Student: How does a binder grip a site where a greasy, exposed strand lies among lysines and arginines? The nonpolar patch needs covering, yet charged groups give up their water only at a cost. The target is a bacterial GIY-YIG domain-containing protein, and the binder is a nanobody, numbered sequentially along its chain.

Target sequence: MNYTYIMKCRDGSLYTGWTNDLERRVREHNAGKGAKYTKSRRPVVLAYFEEFATREEAMSREYAIKRLKRKDKLRLLESEDNPVKKRKAGGD

Starting nanobody: EVQLVESGGGLVQAGGSLRLSCVASGIGSKLEYAAWYRQPPGNERDWVATISYILAFYADSVKGRFTVSRDNAKNTLYLQMNSLEPEDTATYYCWDVDHSIWGQGTLVTVSS

Co-folded model of the target and the binder:
Amino acid sequence: MNYTYIMKCRDGSLYTGWTNDLERRVREHNAGKGAKYTKSRRPVVLAYFEEFATREEAMSREYAIKRLKRKDKLRLLESEDNPVKKRKAGGD
Amino acid sequence: EVQLVESGGGLVQAGGSLRLSCVASGIGSKLEYAAWYRQPPGNERDWVATISYILAFYADSVKGRFTVSRDNAKNTLYLQMNSLEPEDTATYYCWDVDHSIWGQGTLVTVSS
């Protein structure tokens, strides 16, 4: 799976990226190995993500989200459909 | 204003367990986005874990041994620390991301 994600940084800023492994990417960002923007703004937390079958879809969505105004990014985070708020239904 | 108070630290032998608490108080303090850091004696603060609502992420050095959990009714974040090693000796801090604040810390000492 491929993911487009938003990190919430220590200063309240939002960082958008893509990855094929969310756990590794969160670990990388908080270890200072993720991106220059987030290194100085740690801790960073996963605030939102979307899943895609292909890398190209995730990268296209990353570009689209980066162009959103802050208020529209916040709507994604605050949505009831935000996966960080939901328990996984499978595997009961 | 939001305040964080860590507690639960103490002296424990290697292989032992401790549970730390981080209690948040003040209007709007929900600890929905939070982190645990630790500062070993004479060293810089190191990232331990983050939590986003129900999703927790861990540094490699603690994964499998430490678990973050939350009690929303008590506005409290927990760090369950198992299989403690002397290298886990540090002052442990919690961080509320939305309010950009640290607690004052709680000391954990792990003896061999």

Tutor: Every structure and outcome here is a computational prediction, with no experiment behind it. The target's strand presents V45, L46 and A47, with P43 just before it. Nearby are K8 and R10, a helix bearing E23, V26, R27 and N30, and a largely basic stretch from V84 to K88. We compare each design with the incumbent, the best so far, which is initially the starting nanobody.

Student: What does S to R at position 52, in CDR2, do?

Tutor: The modelled interface deteriorates sharply. The binder's S52 hydrogen-bonds to the backbone of target L46, whereas the arginine design has no reliable binding arrangement. A long, charged side chain probably cannot fit so close to the strand.

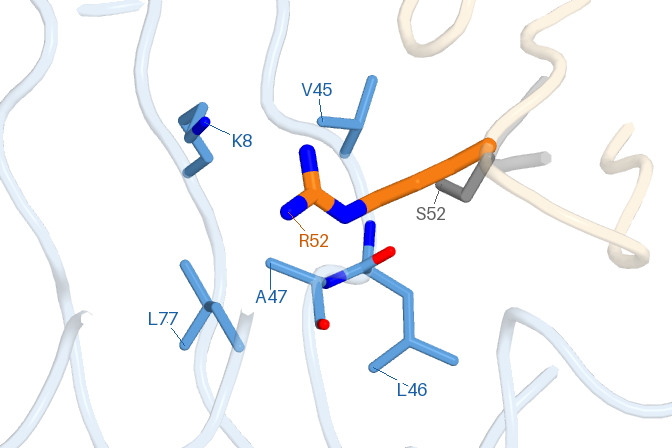
S to R at position 52, overlaid on the earlier pose near target V45, L46 and A47, with the old side chain gray, the new orange and target residues blue. Each close-up shows one of several predicted models, with close polar atoms joined by dashes; the text follows the consensus of the predictions, so the two can differ.

Student: What about E to N at position 32, Y to L at 33 and I to D at 54 together?

Tutor: The modelled interaction gets stronger, making this the incumbent. In CDR1, position 32 has no lasting contact either way, while L33 keeps the tyrosine's packing on target V45 but gives up K8 and A47. In CDR2, I54 rests against target K86 and R87; its replacement forms a salt bridge with R87. An acid plausibly suits that basic stretch, though no single substitution can take the credit.

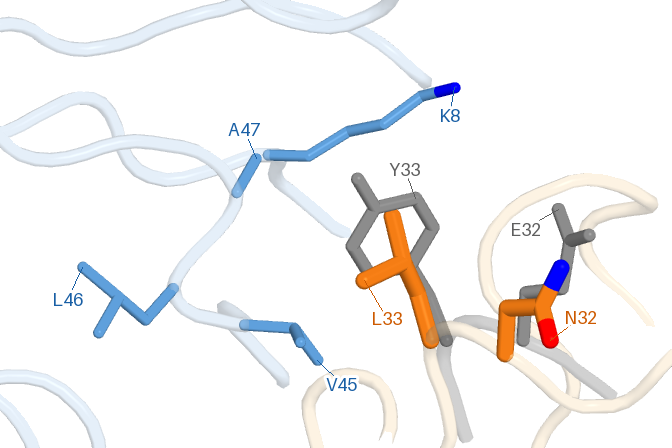
Y to L at position 33 and E to N at 32, with target K8, V45, L46 and A47.

Student: And S to N at position 100, in CDR3?

Tutor: The prediction is essentially unchanged, so serine stays. Its hydrogen bond to the backbone of target R10 gives way to asparagine packing against that residue, and binder V97 loses touch with target K8. That hydrogen bond seems dispensable.

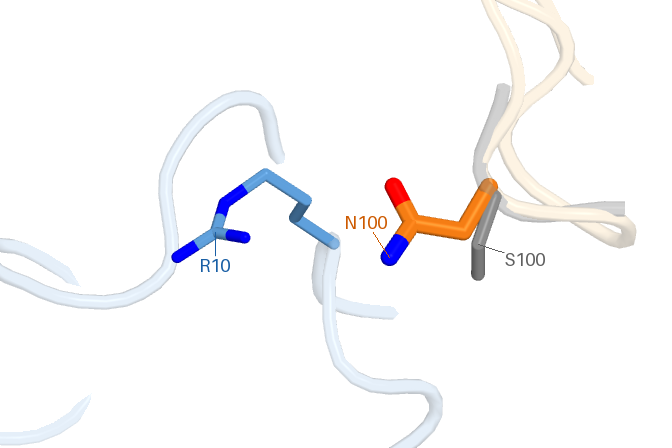
S to N at position 100, beside target R10.

Student: Suppose we remove a charge, with D to N at position 98?

Tutor: It performs about equally in silico and is not kept. The salt bridge to target K8 becomes a hydrogen bond, and binder D60 stops packing on target R27. A neutral polar partner apparently serves this lysine just as well.

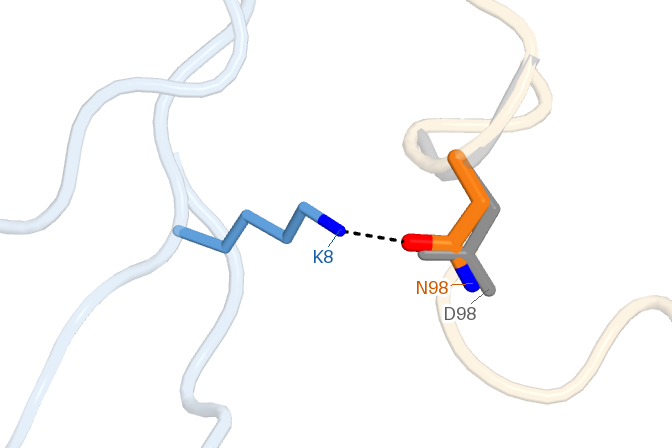
D to N at position 98, beside target K8.

Student: How does H to S at position 99 fare?

Tutor: The modelled interaction holds level, and H99 remains. Neither side chain at this CDR3 position engages the target consistently, so there is probably little to gain or lose.

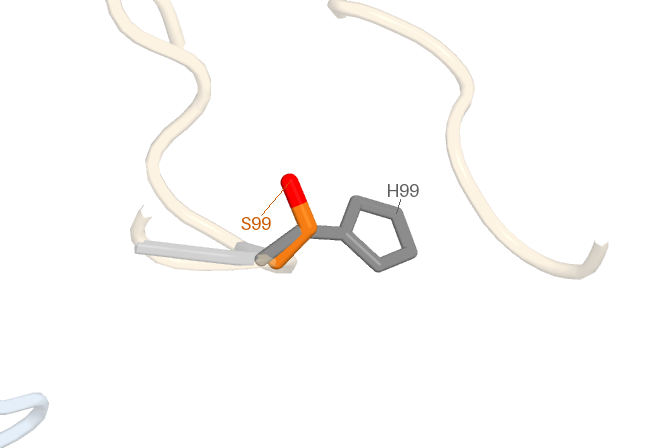
H to S at position 99, with no target residue near enough to draw.

Student: What follows from L to Q at position 33, Y to F at 53 and D to G at 54?

Tutor: The combination is computed to be unfavorable. Q33 still packs on target V45 and adds a hydrogen bond to K8, while F53 covers target V84 and K85 as tyrosine does. Glycine gives up the R87 salt bridge and only grazes that stretch, although binder L55 now leans on R87. Losing the acid is a plausible cause, but it is not isolated.

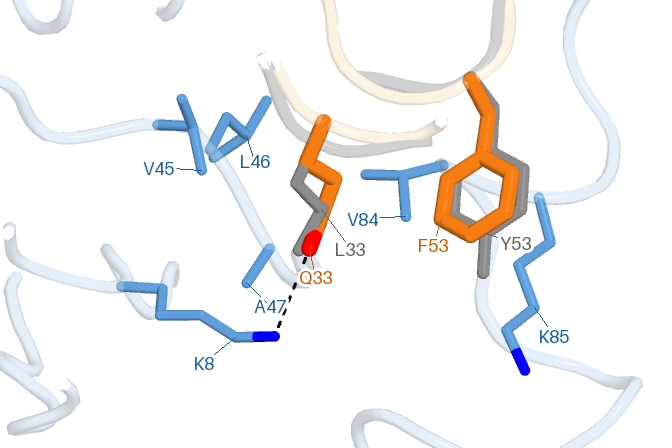
L to Q at position 33 and Y to F at 53, with target K8, V45, V84 and K85.

Student: What about a nonpolar option, S to I at position 52?

Tutor: It underperforms badly in silico, with no dependable pose. Isoleucine lacks the hydroxyl with which serine can bond to the target's L46 backbone, and it adds branched bulk. Since arginine also fares poorly, the trouble seems to go beyond charge.

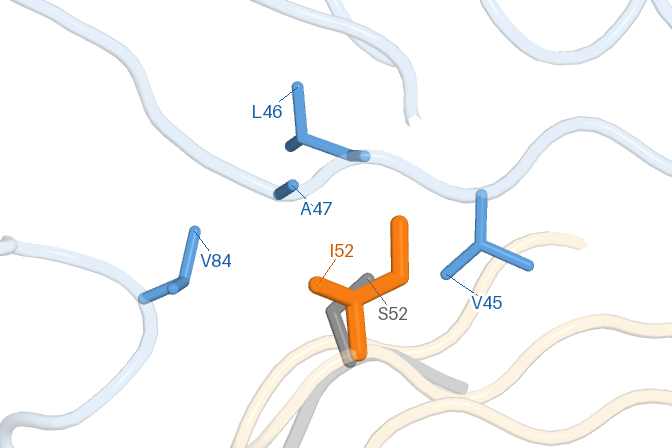
S to I at position 52, overlaid on the earlier pose near target V45, L46, A47 and V84.

Student: And Y to S at position 53?

Tutor: The modelled interaction gets weaker. The tyrosine lies against target V84 and K85; serine keeps V84 and hydrogen-bonds to its backbone, but no longer reaches K85. Binder L55 also leaves V84, while S52 gains packing on target L46. The ring's broad surface appears to be worth more than the new bond.

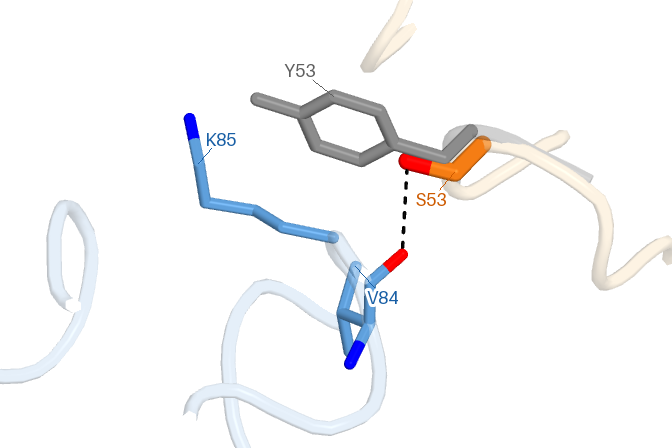
Y to S at position 53, with target V84 and K85.

Student: What happens with L to V at position 33?

Tutor: The modelled interface deteriorates greatly. Both residues pack on target V45, so the contacts do not explain it. Valine is shorter and branches next to the backbone, which might alter the shape of CDR1, but that is conjecture.

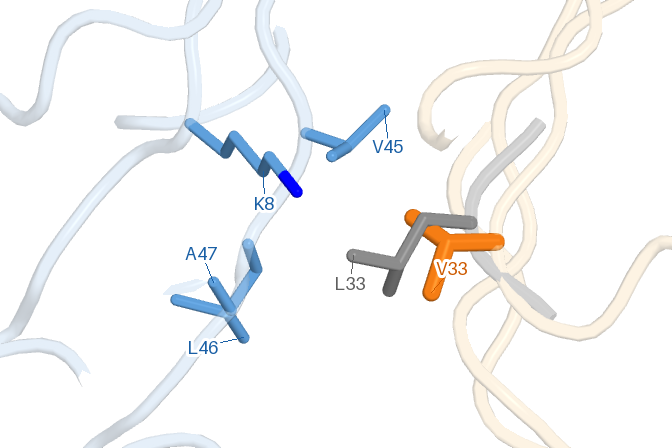
L to V at position 33, with target K8, V45, L46 and A47.

Student: Consider I to E at position 51, L to I at 55 and D to W at 98.

Tutor: Together they are computed to be highly unfavorable, and no credible complex emerges. In the incumbent, I51 just brushes target V45, L55 packs on V84 and D98 pairs with K8. Charging a position that may face the nanobody's core could be disruptive, as could a bulky tryptophan, but the effects cannot be separated.

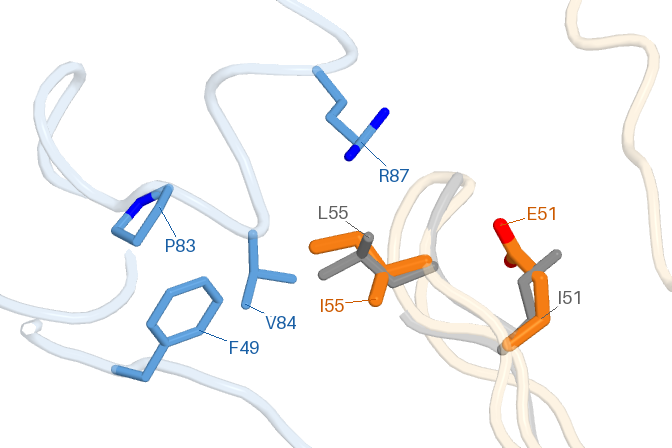
L to I at position 55 and I to E at 51, with target F49, P83, V84 and R87.

Student: How about T to V at position 50, in CDR2?

Tutor: The modelled interface improves, and this becomes the incumbent. Valine has threonine's shape with a methyl in place of the hydroxyl. It keeps the packing on target V45 and adds N30. Elsewhere, binder L55 shifts from target V84 to R87, and D60 loses its packing on R27. A fully nonpolar side chain probably sits more comfortably against the greasy strand.

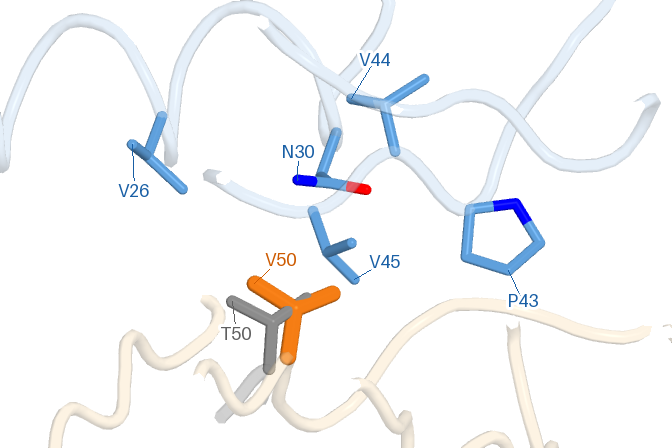
T to V at position 50, with target V26, N30, P43, V44 and V45.

Student: What does L to Q at position 33 do by itself?

Tutor: It comes out about even in silico, so leucine stays. Glutamine keeps target V45 and hydrogen-bonds to K8, and binder L55 regains V84. However, V50 loses its packing on target N30 and V45, and Y58 its backbone hydrogen bond to R27. This hints that the earlier setback involving Q33 arises at 53 or 54, although the background differs.

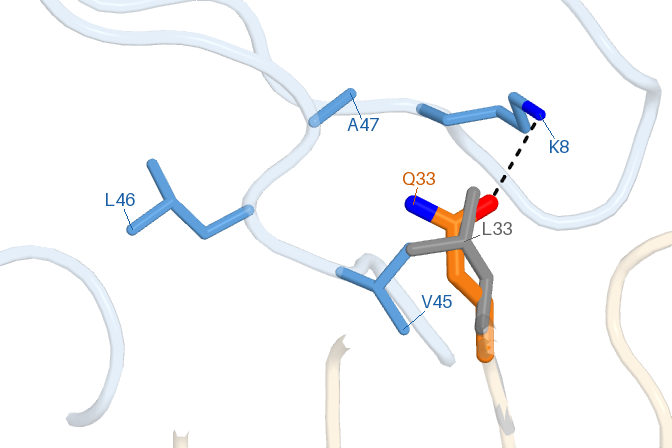
L to Q at position 33, with target K8, V45, L46 and A47.

Student: Could an aromatic hydroxyl serve, with S to Y at position 52?

Tutor: The modelled interaction gets far weaker, and the binder finds no trustworthy placement. In the incumbent, S52 both packs on target L46 and bonds to its backbone. Tyrosine holds its hydroxyl beyond a large ring, presumably too far out and with too much bulk.

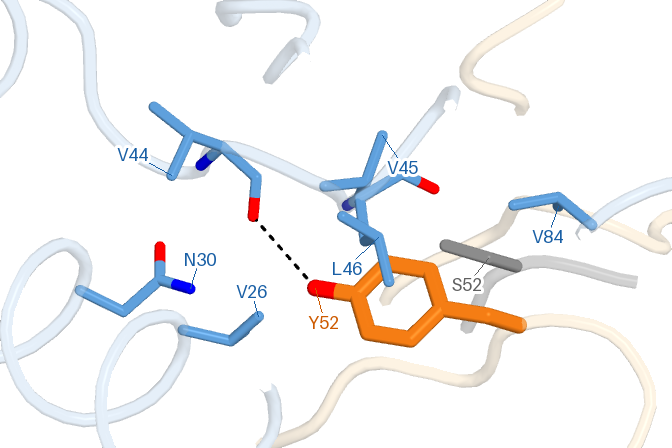
S to Y at position 52, with target V26, N30, V45, L46 and V84.

Student: And L to Y at position 55?

Tutor: There is no appreciable change in the prediction, and L55 is retained. Leucine rests on target R87, whereas tyrosine spreads over F49, V84 and K88. This CDR2 position seems to have room for a ring without profiting from it.

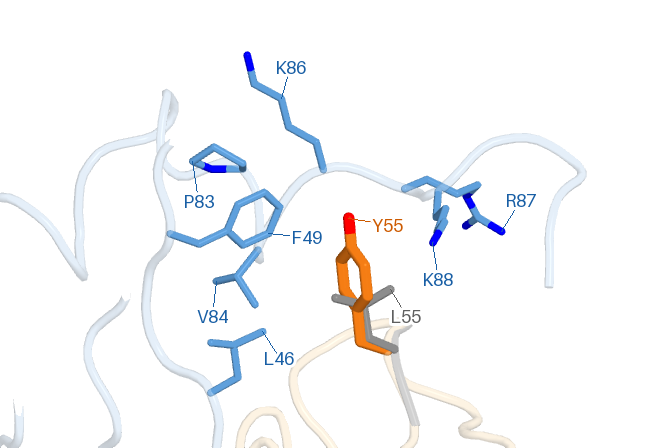
L to Y at position 55, with target F49, V84, R87 and K88.

Student: What comes of L to Y at position 33, Y to D at 58 and W to L at 95?

Tutor: The result in silico is a draw, and the incumbent stands. Y33 reaches target K8 and A47 as well as V45. D58 keeps the backbone hydrogen bond to target R27 and adds a salt bridge, while L95 holds P43 but loses R10. Binder D54 pairs with target R87 and S100 bonds to R10, but V50, L55 and V97 lose packing on N30, R87 and K8 respectively. Gains and losses may cancel.

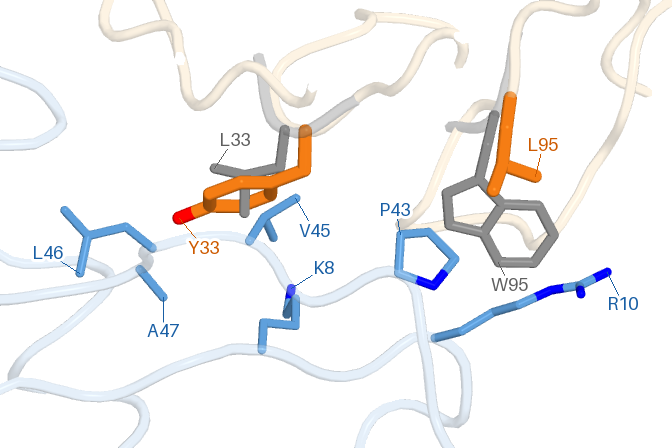
L to Y at position 33 and W to L at 95, with target K8, R10, P43, V45 and A47.

Student: What about A to M at position 35, in CDR1?

Tutor: That design underperforms in silico. Methionine packs on target P43 as alanine does, but binder W102 loses that proline, V50 loses target N30, and Y58 loses its backbone bond to R27. The longer side chain may prop the surfaces apart.

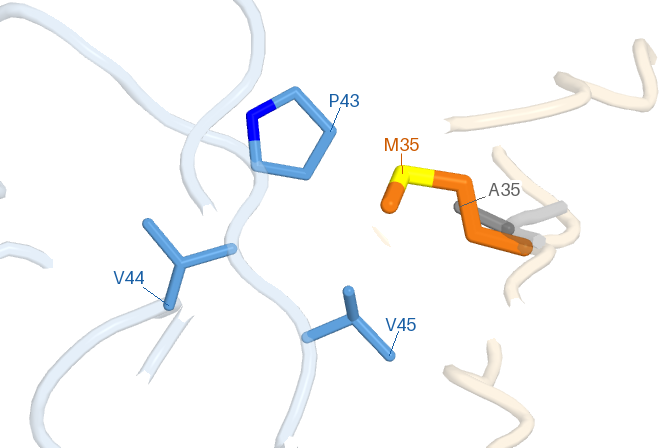
A to M at position 35, with target P43, V44 and V45.

Student: And V to S at position 97, in CDR3?

Tutor: It outperforms the incumbent in silico and takes its place. Valine packs on target K8 and V45, serine scarcely meets either, and binder D98 loses its salt bridge to K8. These contacts do not account for the gain. Perhaps a small polar residue relieves crowding or leaves the lysine better hydrated.

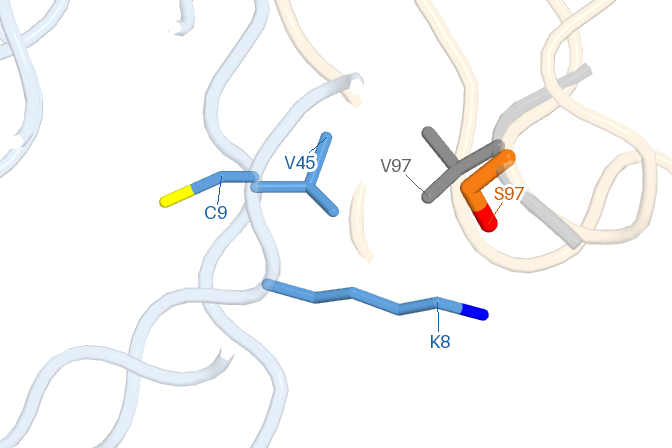
V to S at position 97, with target K8, C9 and V45.

Student: How do L to Y at position 33, S to L at 52 and S to E at 97 fare together?

Tutor: The modelled interface deteriorates severely, leaving no convincing pose. The incumbent has L33 on target V45, S52 bonded to the L46 backbone and S97 at the fringe of K8 and V45. Leucine at 52 is the likeliest cause, given the other large residues there, though glutamate at 97 could contribute.

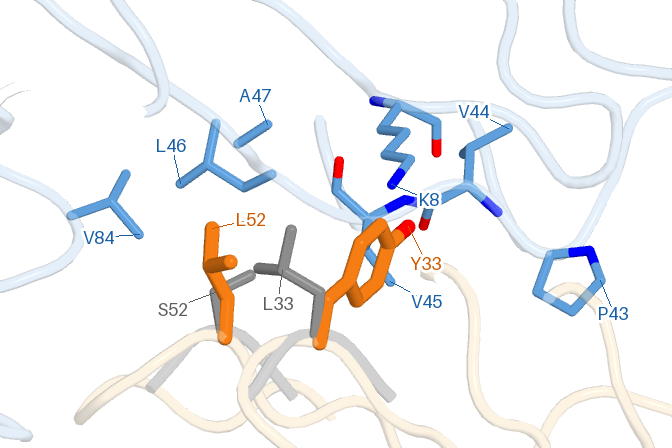
L to Y at position 33 and S to L at 52, overlaid on the earlier pose near target K8, V45, L46 and A47.

Student: What about I to Y at position 51, L to D at 55 and Y to Q at 58?

Tutor: This set is computed to be strongly unfavorable. Position 51 still only skims target V45. D55 trades packing on target R87 for a salt bridge to K88, and Q58 loses the backbone hydrogen bond to R27. Binder D54 pairs with target R87 and W47 gains A31, but these additions do not compensate. CDR2 may be distorted, though no substitution can be singled out.

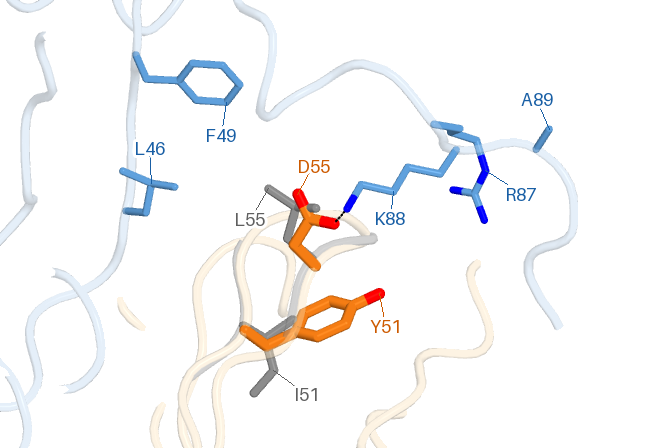
L to D at position 55 and I to Y at 51, with target L46, F49, R87, K88 and A89.

Student: Which design is best overall?

Tutor: The one carrying E to N at position 32, Y to L at 33, T to V at 50, I to D at 54 and V to S at 97. It far outperforms the start in silico, and its interface is predicted with confidence.

Its sequence: EVQLVESGGGLVQAGGSLRLSCVASGIGSKLNLAAWYRQPPGNERDWVAVISYDLAFYADSVKGRFTVSRDNAKNTLYLQMNSLEPEDTATYYCWDSDHSIWGQGTLVTVSS

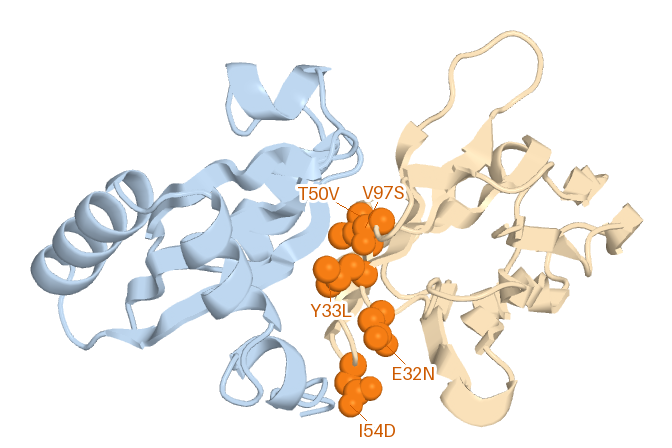
The final complex, with the target pale blue, the binder pale orange and side chains that differ from the start as orange spheres.

Student: So what does this target want from a binder?

Tutor: The predictions favor a close, mostly nonpolar fit along the strand. Binder L33 and V50 cover target V45, a small A35 joins Y37, W95 and W102 around P43, and S52 bonds to the L46 backbone. On the target's helix, binder W47 and F57 supply aromatic packing, Y58 bonds to R27 through its backbone, and D60 and K63 pair with R27 and E23. Of these, W47, F57, D60 and K63 are never varied, so their importance is untested.

Along the basic stretch, the predictions favor a ring at binder position 53 against target V84 and K85, and probably an acid at 54, which pairs with K88 in the final model. Near target K8, serine is preferred to valine at binder position 97, and the substitutions tried singly at 98 to 100 matter little.

They argue against anything large at 52, valine at 33, methionine at 35 and serine at 53, and suggest caution at 51, which is changed only in combinations. Extra salt bridges and hydrogen bonds do not reliably strengthen predicted binding when the fit around them suffers.